The target is a pyrin domain-containing protein from Xenopus tropicalis, and the sequence used may represent just one of its domains.

Target sequence: MGKTTWDALVLTLGNLPPEKFIMFKGKLNNFNVPGINRVTRSELEGKSVIDVADLLIRRYTKAKGIQVTLMVLAEIGEREACEELREALKGVEDYNEPMETADSMR

Starting binder, a 64-residue minibinder: SLLEFIKEFKEFMLIMKAYYKERLKKASGEEKEKLKEFMEFVFSEKEEMYDDLAEKAKKRAAAQ

Folding the sequences together gives this model.
Amino acid sequence: MGKTTWDALVLTLGNLPPEKFIMFKGKLNNFNVPGINRVTRSELEGKSVIDVADLLIRRYTKAKGIQVTLMVLAEIGEREACEELREALKGVEDYNEPMETADSMR
Amino acid sequence: SLLEFIKEFKEFMLIMKAYYKERLKKASGEEKEKLKEFMEFVFSEKEEMYDDLAEKAKKRAAAQ
């Protein structure tokens, strides 16, 4: 069963209670990574789990997107979600290939 | 490759660890204690994950 980085992010974020997903977006809005533009509130407002997973990969790349997700989840107290994401990484098969377009997600 | 993914992941972790170390130097009181706990949780488990991923990459290479 082949899994992508996107699949792992969607599964992990999708398992969050709705209020925790809101907290996730809020923390992500205030999360700074040297050399990478901060994710703005307008980019996150009204966005679904799928949209946010896509944004994480586009903004940070696959490797950094996962790392940022782990750090933000830890900041909102979702340690179980962090463990679930770390476990999901063992099944990910799209190493080193950035998500180029939405077509790859059809 | 998986090994290149792990390399990028480790390099980014070191950058972020350095960033948080600088924040820790400037923090005090409750902020400092919260930051210590965060860093312990986030950075202490990375080594095991890297070992598992590296072993997976070795097994994939051997299987091909």

The site was a mostly helical surface of the target from Thr61 to Lys90, flanked by loops carrying Phe31, Val33, Pro34 and Tyr95. The binder's first helix lay against these loops and the stretch from Thr61 to Met71, while its second helix reached from Gln67 to Lys90. All structures and effects described here were computed, and none has been checked by experiment.

Each variant was compared with its parent, the best design up to that point. Mutated positions always belong to the binder.

## Variant 1: Tyr20Arg

Tyr20Arg scored below the parent. In the first helix, Tyr20 had only grazed the target's Phe31, Met71 and Glu75. Arginine might in principle pair with Glu75, but the variant could not be placed on the target reliably, so its contacts offered no explanation.

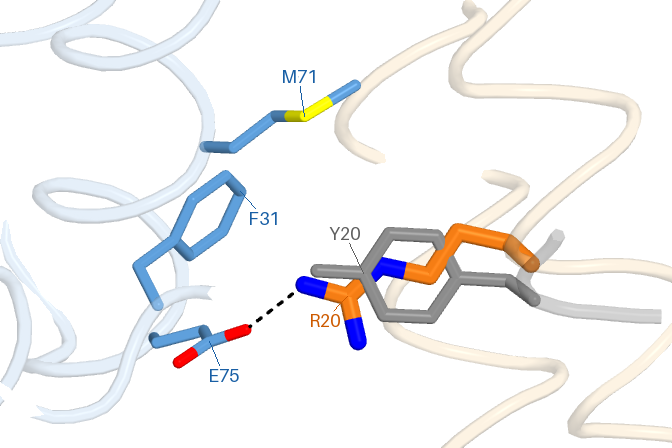
Tyr20Arg near the target's Phe31, Met71 and Glu75, with the old side chain gray, the new one orange and target residues blue. Throughout, dashed lines are the polar contacts of just the one model drawn; only those that persist from model to model count as bonds in the text.

## Variant 2: Glu37Leu

Glu37Leu left predicted binding about the same. Glu37, in the second helix, had formed a salt bridge with the target's Arg79, which leucine merely brushed. The binder's Phe12 gained contact with the target's Met71. Either the bridge contributed little or the new packing offset its loss. The parent was kept.

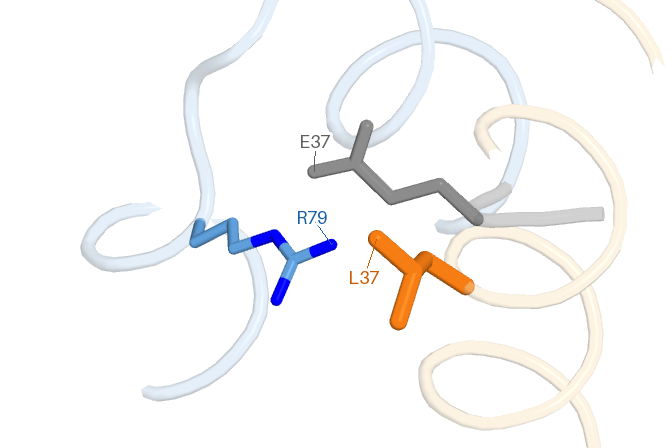
Glu37Leu beside the target's Arg79.

## Variant 3: Glu4Tyr

Glu4Tyr scored level with the parent and was not kept. Neither side chain made lasting contact with the target from this spot early in the first helix. A hydrogen bond from the backbone of the binder's Phe9 to the target's Gln67 disappeared at no evident cost.

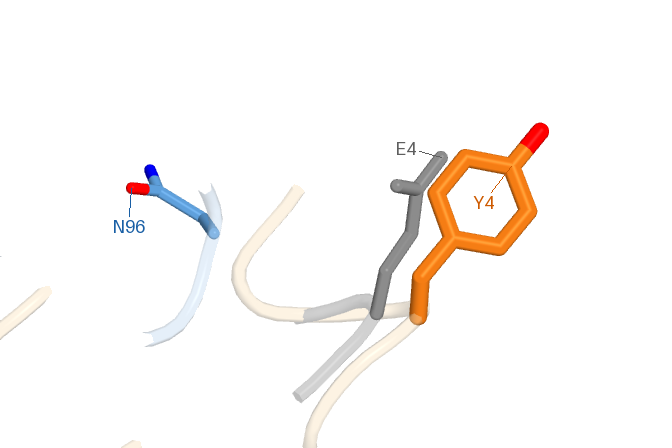
Glu4Tyr with the target's Asn96.

## Variant 4: Met13Phe

With Met13Phe, no real change in binding was expected. Met13, in the first helix, had skimmed the target's Gln67, and the ring rested against it more fully. Meanwhile the binder's Met49 lost contact with the target's Leu89, and its Lys56 lost a hydrogen bond to the backbone of Lys90. The extra packing brought no net gain, and the parent stayed.

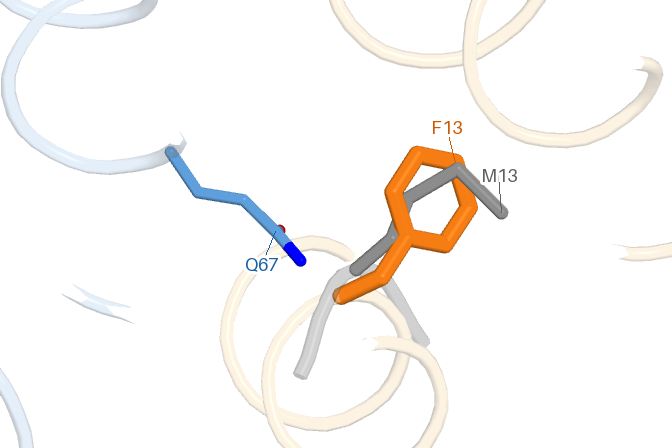
Met13Phe beside the target's Gln67.

## Variant 5: Glu4Asp

Glu4Asp was neither a better nor a poorer predicted binder, and was set aside. The shorter acid, like glutamate, found no steady partner on the target. Together with the tyrosine result, this suggested a tolerant position outside the interface.

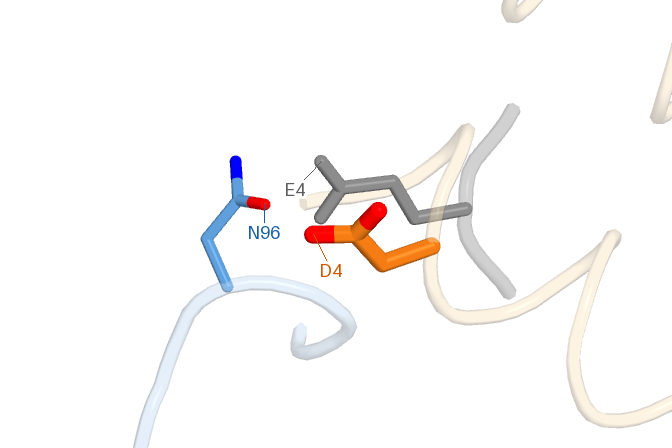
Glu4Asp with the target's Asn96.

## Variant 6: Met13Asn

Met13Asn was predicted to improve binding greatly. Where methionine had made only glancing contact, the backbone of Asn13 donated or accepted a hydrogen bond with the target's Gln67. Other parts of the first helix shifted too. The backbone of Ser1 bonded to that of the target's Tyr95, Glu8 settled against Thr61 and Phe12 against Met71, while Phe9 drew away from the target's Ala63 and Ile66.

Since phenylalanine had been neutral here, a smaller polar residue may have let the helix seat better beside Gln67. This variant became the parent.

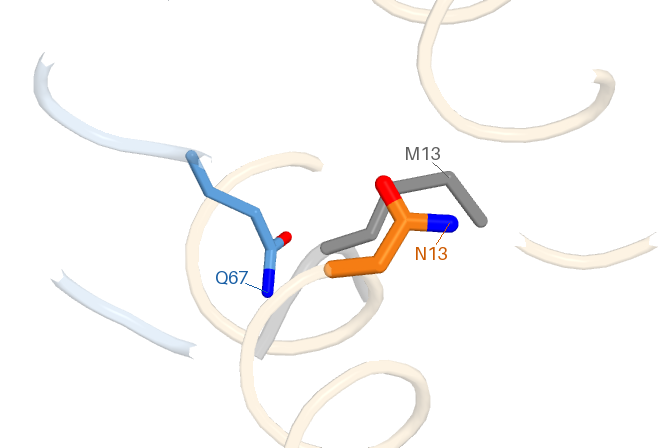
Met13Asn beside the target's Gln67.

## Variant 7: Phe5Trp

Phe5Trp scored far below the new parent. Phe5, in the first helix, had nestled among the target's Lys62, Ala63 and Tyr95, and tryptophan kept the latter two but lost Lys62. The newly acquired contacts of the binder's Ser1, Glu8 and Phe12 also vanished, although Phe9 and Lys56 gained some packing. The larger ring probably fitted poorly and displaced the helix.

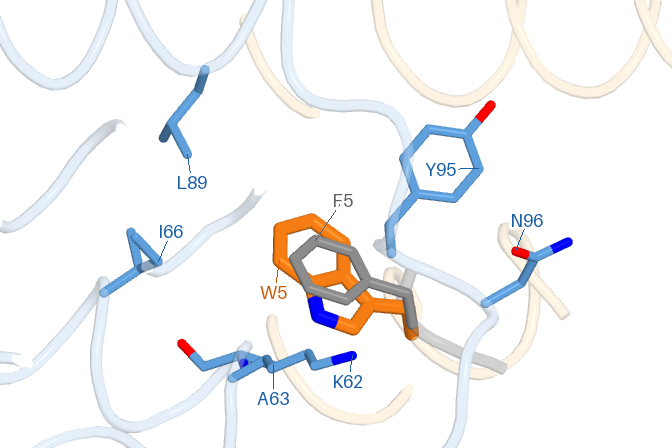
Phe5Trp among the target's Lys62, Ala63, Ile66, Leu89, Tyr95 and Asn96.

## Variant 8: Glu8Ala

Glu8Ala was expected to be a much weaker binder. From the first helix, Glu8 had hydrogen-bonded to the target's Thr61, formed a salt bridge with Lys64 and lain against both, as well as Ala63. Alanine retained only a faint touch on Ala63, and contacts elsewhere were reshuffled. A methyl group offers neither reach nor charge, so the loss of this polar anchor was the likely cause.

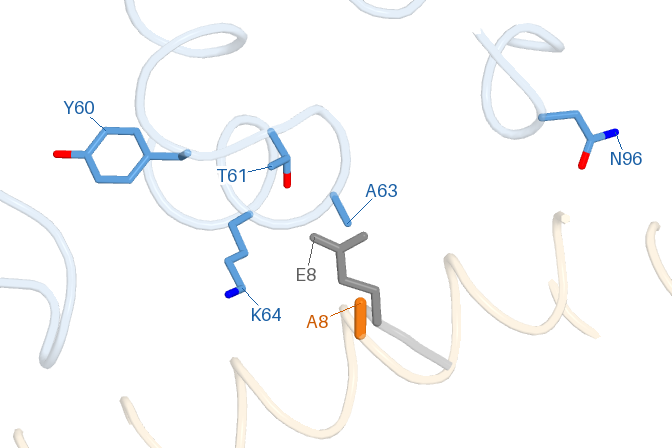
Glu8Ala near the target's Tyr60, Thr61, Ala63, Lys64 and Asn96.

## Variant 9: Leu2Asn

Leu2Asn was predicted to impair binding severely. Leu2, at the start of the first helix, had leaned on the target's Tyr95, whose aromatic ring suits a hydrophobic partner. The asparagine variant yielded no trustworthy arrangement of the complex, so its contacts could not be read.

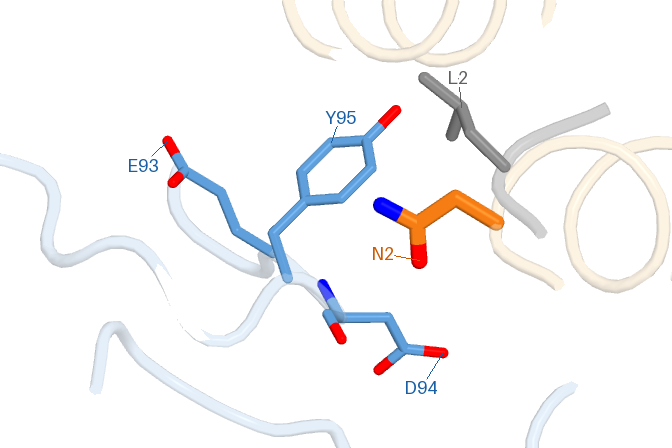
Leu2Asn near the target's Glu93, Asp94 and Tyr95.

## Variant 10: Leu2Ser

Leu2Ser was a far poorer predicted binder than the parent. Serine replaced leucine's packing against the target's Tyr95 with a hydrogen bond to that residue's backbone. The binder's Ser1 lost its own bond to Tyr95, and the second helix gained backbone bonds to Arg86 while losing contacts with the target's Gln67 and Leu70. Both polar replacements fared badly, suggesting that hydrophobic contact was what mattered here.

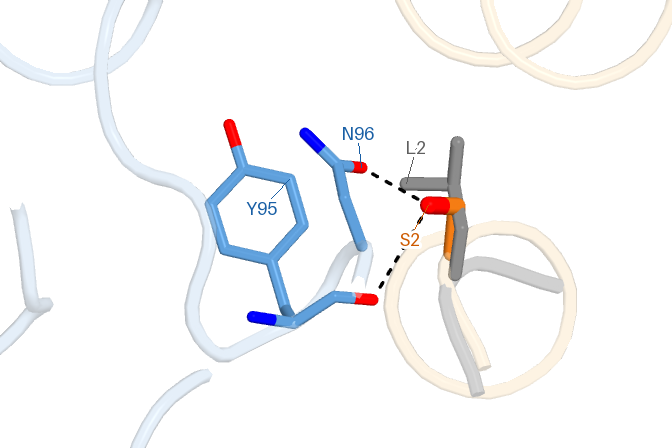
Leu2Ser beside the target's Tyr95 and Asn96.

## Variant 11: Glu45Met

Glu45Met scored above the parent. Glu45, in the second helix, had touched the target's Leu70 and formed a salt bridge with Arg86, but sat close to the like-charged Glu83. Methionine lay against all three. The binder's Glu48 took over the bridge to Arg86, though it too was near Glu83, and Val42 reached the target's Met71. Glu8, Phe12 and Ile15 in the first helix each lost some packing.

A flexible, uncharged side chain plausibly suited a spot bordered by a leucine and charges of both signs. The mutation was carried forward alongside Met13Asn.

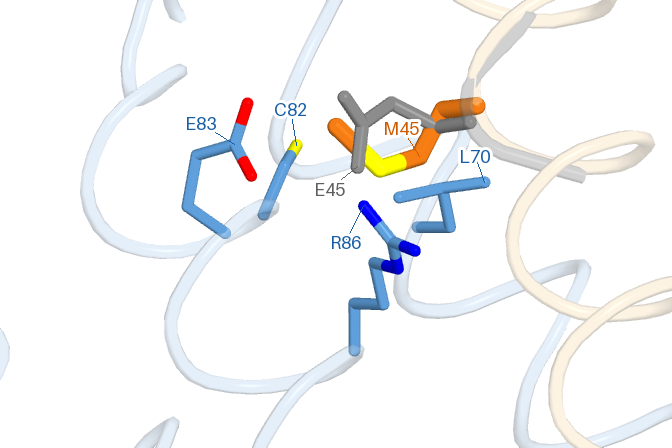
Glu45Met among the target's Leu70, Cys82, Glu83 and Arg86.

## Variant 12: Phe9Val

Phe9Val was expected to hurt binding. Phe9, in the first helix, had rested against the target's Gln67 and hydrogen-bonded to it through its backbone. Valine lost the bond and only just reached Ala63 and Gln67, while the binder's Phe38 lost contact with the target's Met71. The short, branched side chain seemed unable to stand in for the ring.

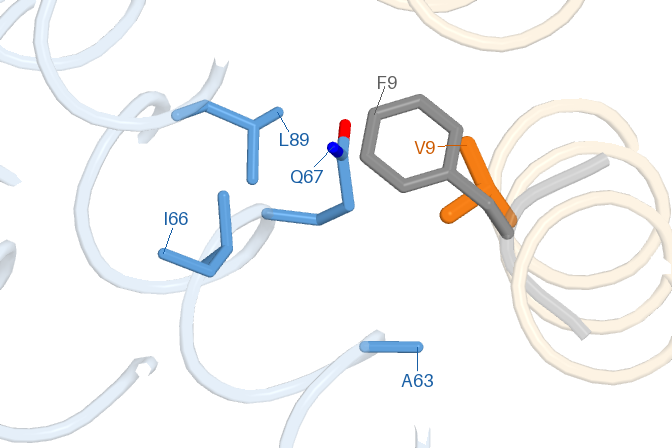
Phe9Val near the target's Ala63, Ile66, Gln67 and Leu89.

## Variant 13: Leu53Lys

Leu53Lys was a poorer predicted binder. Leu53, in the second helix, had sat against the target's Leu89. Lysine instead hydrogen-bonded to the backbone of Leu89 and to Tyr95, which it also lay against. Polar links appeared elsewhere, including from the binder's Tyr20 and Arg23 to the target's Glu75, but Phe5, Met16 and Lys46 lost packing against the target's Leu89, Val33 and Leu70, respectively. The added bonds apparently did not repay the lost hydrophobic contact.

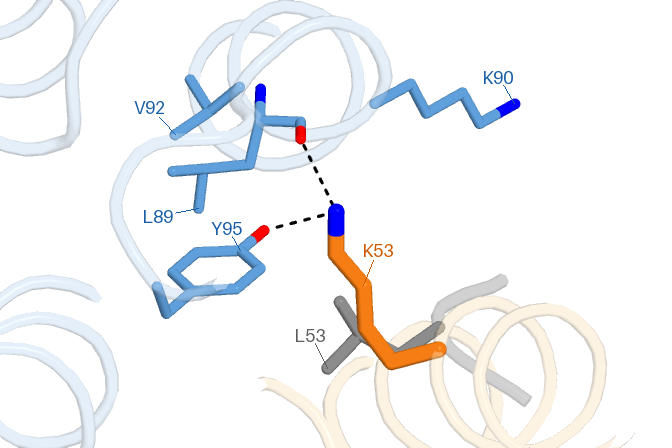
Leu53Lys near the target's Leu89, Lys90, Val92 and Tyr95.

## Variant 14: Phe9Leu

Phe9Leu fell far below the parent in score. Leucine preserved both the packing and the backbone hydrogen bond with the target's Gln67, and added contact with Ala63. The binder's Val42 and Tyr50 also gained contacts, so the interface did not explain the drop. With both aliphatic replacements scoring lower, the ring itself may have mattered, perhaps by bracing the binder's helices.

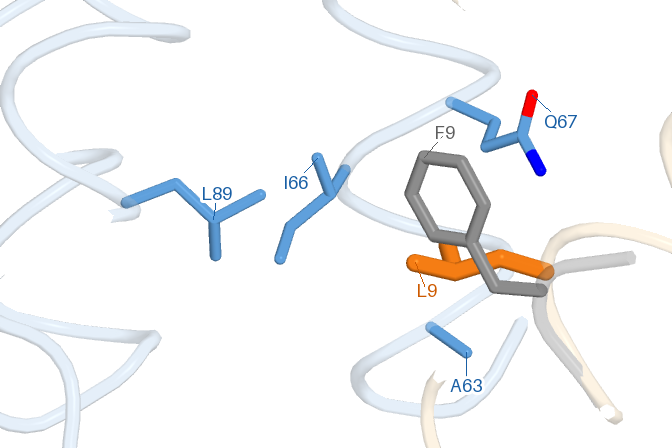
Phe9Leu near the target's Ala63, Ile66, Gln67 and Leu89.

## Variant 15: Phe38Trp

Phe38Trp was expected to be a stronger binder. Phe38, in the second helix, had covered the target's Met71, Ala74 and Glu75. Tryptophan kept these contacts and added a hydrogen bond to the backbone of Met71. Its ring NH can donate a bond that phenylalanine cannot, which probably explained the gain. This variant became the parent.

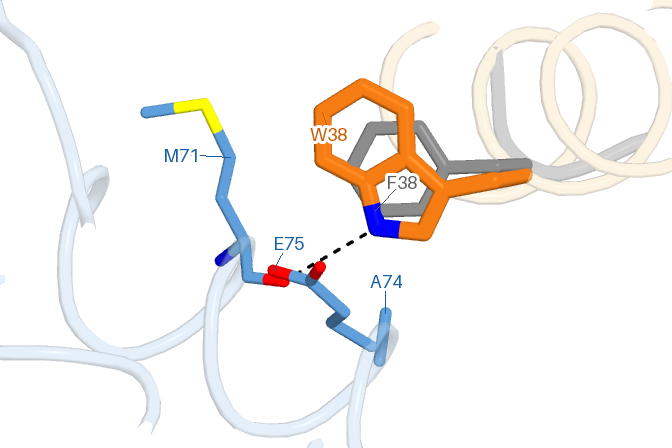
Phe38Trp against the target's Met71, Ala74 and Glu75.

## Variant 16: Leu14Glu

Leu14Glu made no appreciable difference to predicted binding. Neither leucine nor glutamate engaged the target consistently from this first-helix position, which probably explained why the added charge was tolerated. The parent was retained.

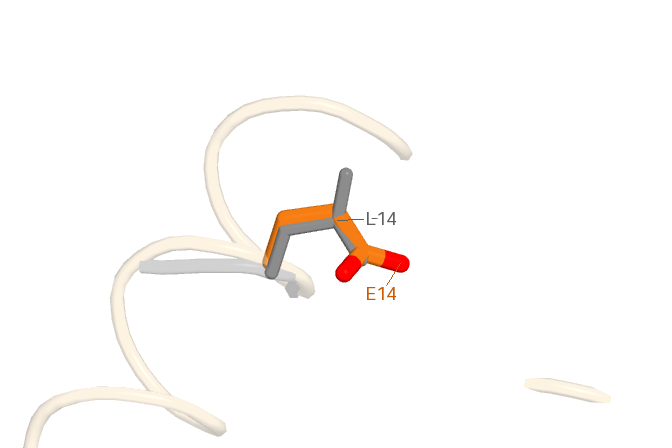
Leu14Glu, with no target residue close enough to be drawn.

## The resulting design

The best design was Met13Asn+Glu45Met+Phe38Trp. It scored far above the starting binder, and its interface was modelled with confidence. The Asn13 hydrogen bond was not a steady feature of this complex, so it may not account for that mutation's benefit.

Final sequence: SLLEFIKEFKEFNLIMKAYYKERLKKASGEEKEKLKEWMEFVFSMKEEMYDDLAEKAKKRAAAQ

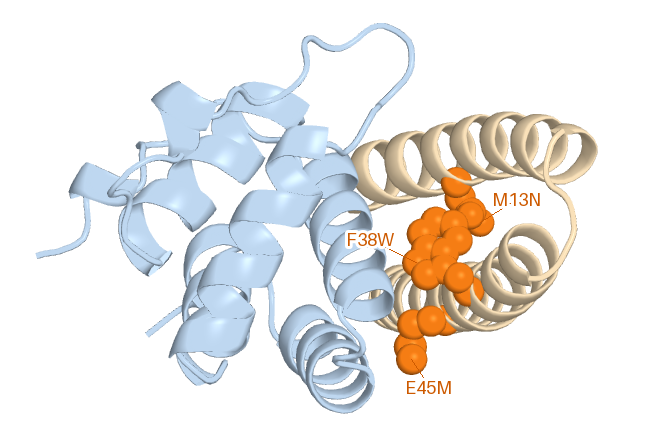
The final complex, with the target pale blue, the binder pale orange and side chains that differ from the start as orange spheres.

## What the target wants

On the binder's first helix, the predictions favored hydrophobic Leu2 against the target's Tyr95, Phe5 beside Ala63 and Tyr95, acidic Glu8 for Thr61 and Lys64, and aromatic Phe9 and small, polar Asn13 near Gln67. On the second helix, they favored Trp38 to cover and hydrogen-bond to the target's Met71, uncharged Met45 between Leu70, Glu83 and Arg86, and hydrophobic Leu53 against Leu89. The binder's Phe12, Met16, Phe41 and Met49 supplied further packing but were never varied. Positions 4, 14 and 37 tolerated the changes tried.

The predictions argued against polar residues at position 2, tryptophan at 5, alanine at 8, smaller aliphatic residues at 9, arginine at 20 and lysine at 53. A new hydrogen bond was favored where it preserved hydrophobic packing, as at position 38, and disfavored where it replaced that packing, as at 2 and 53.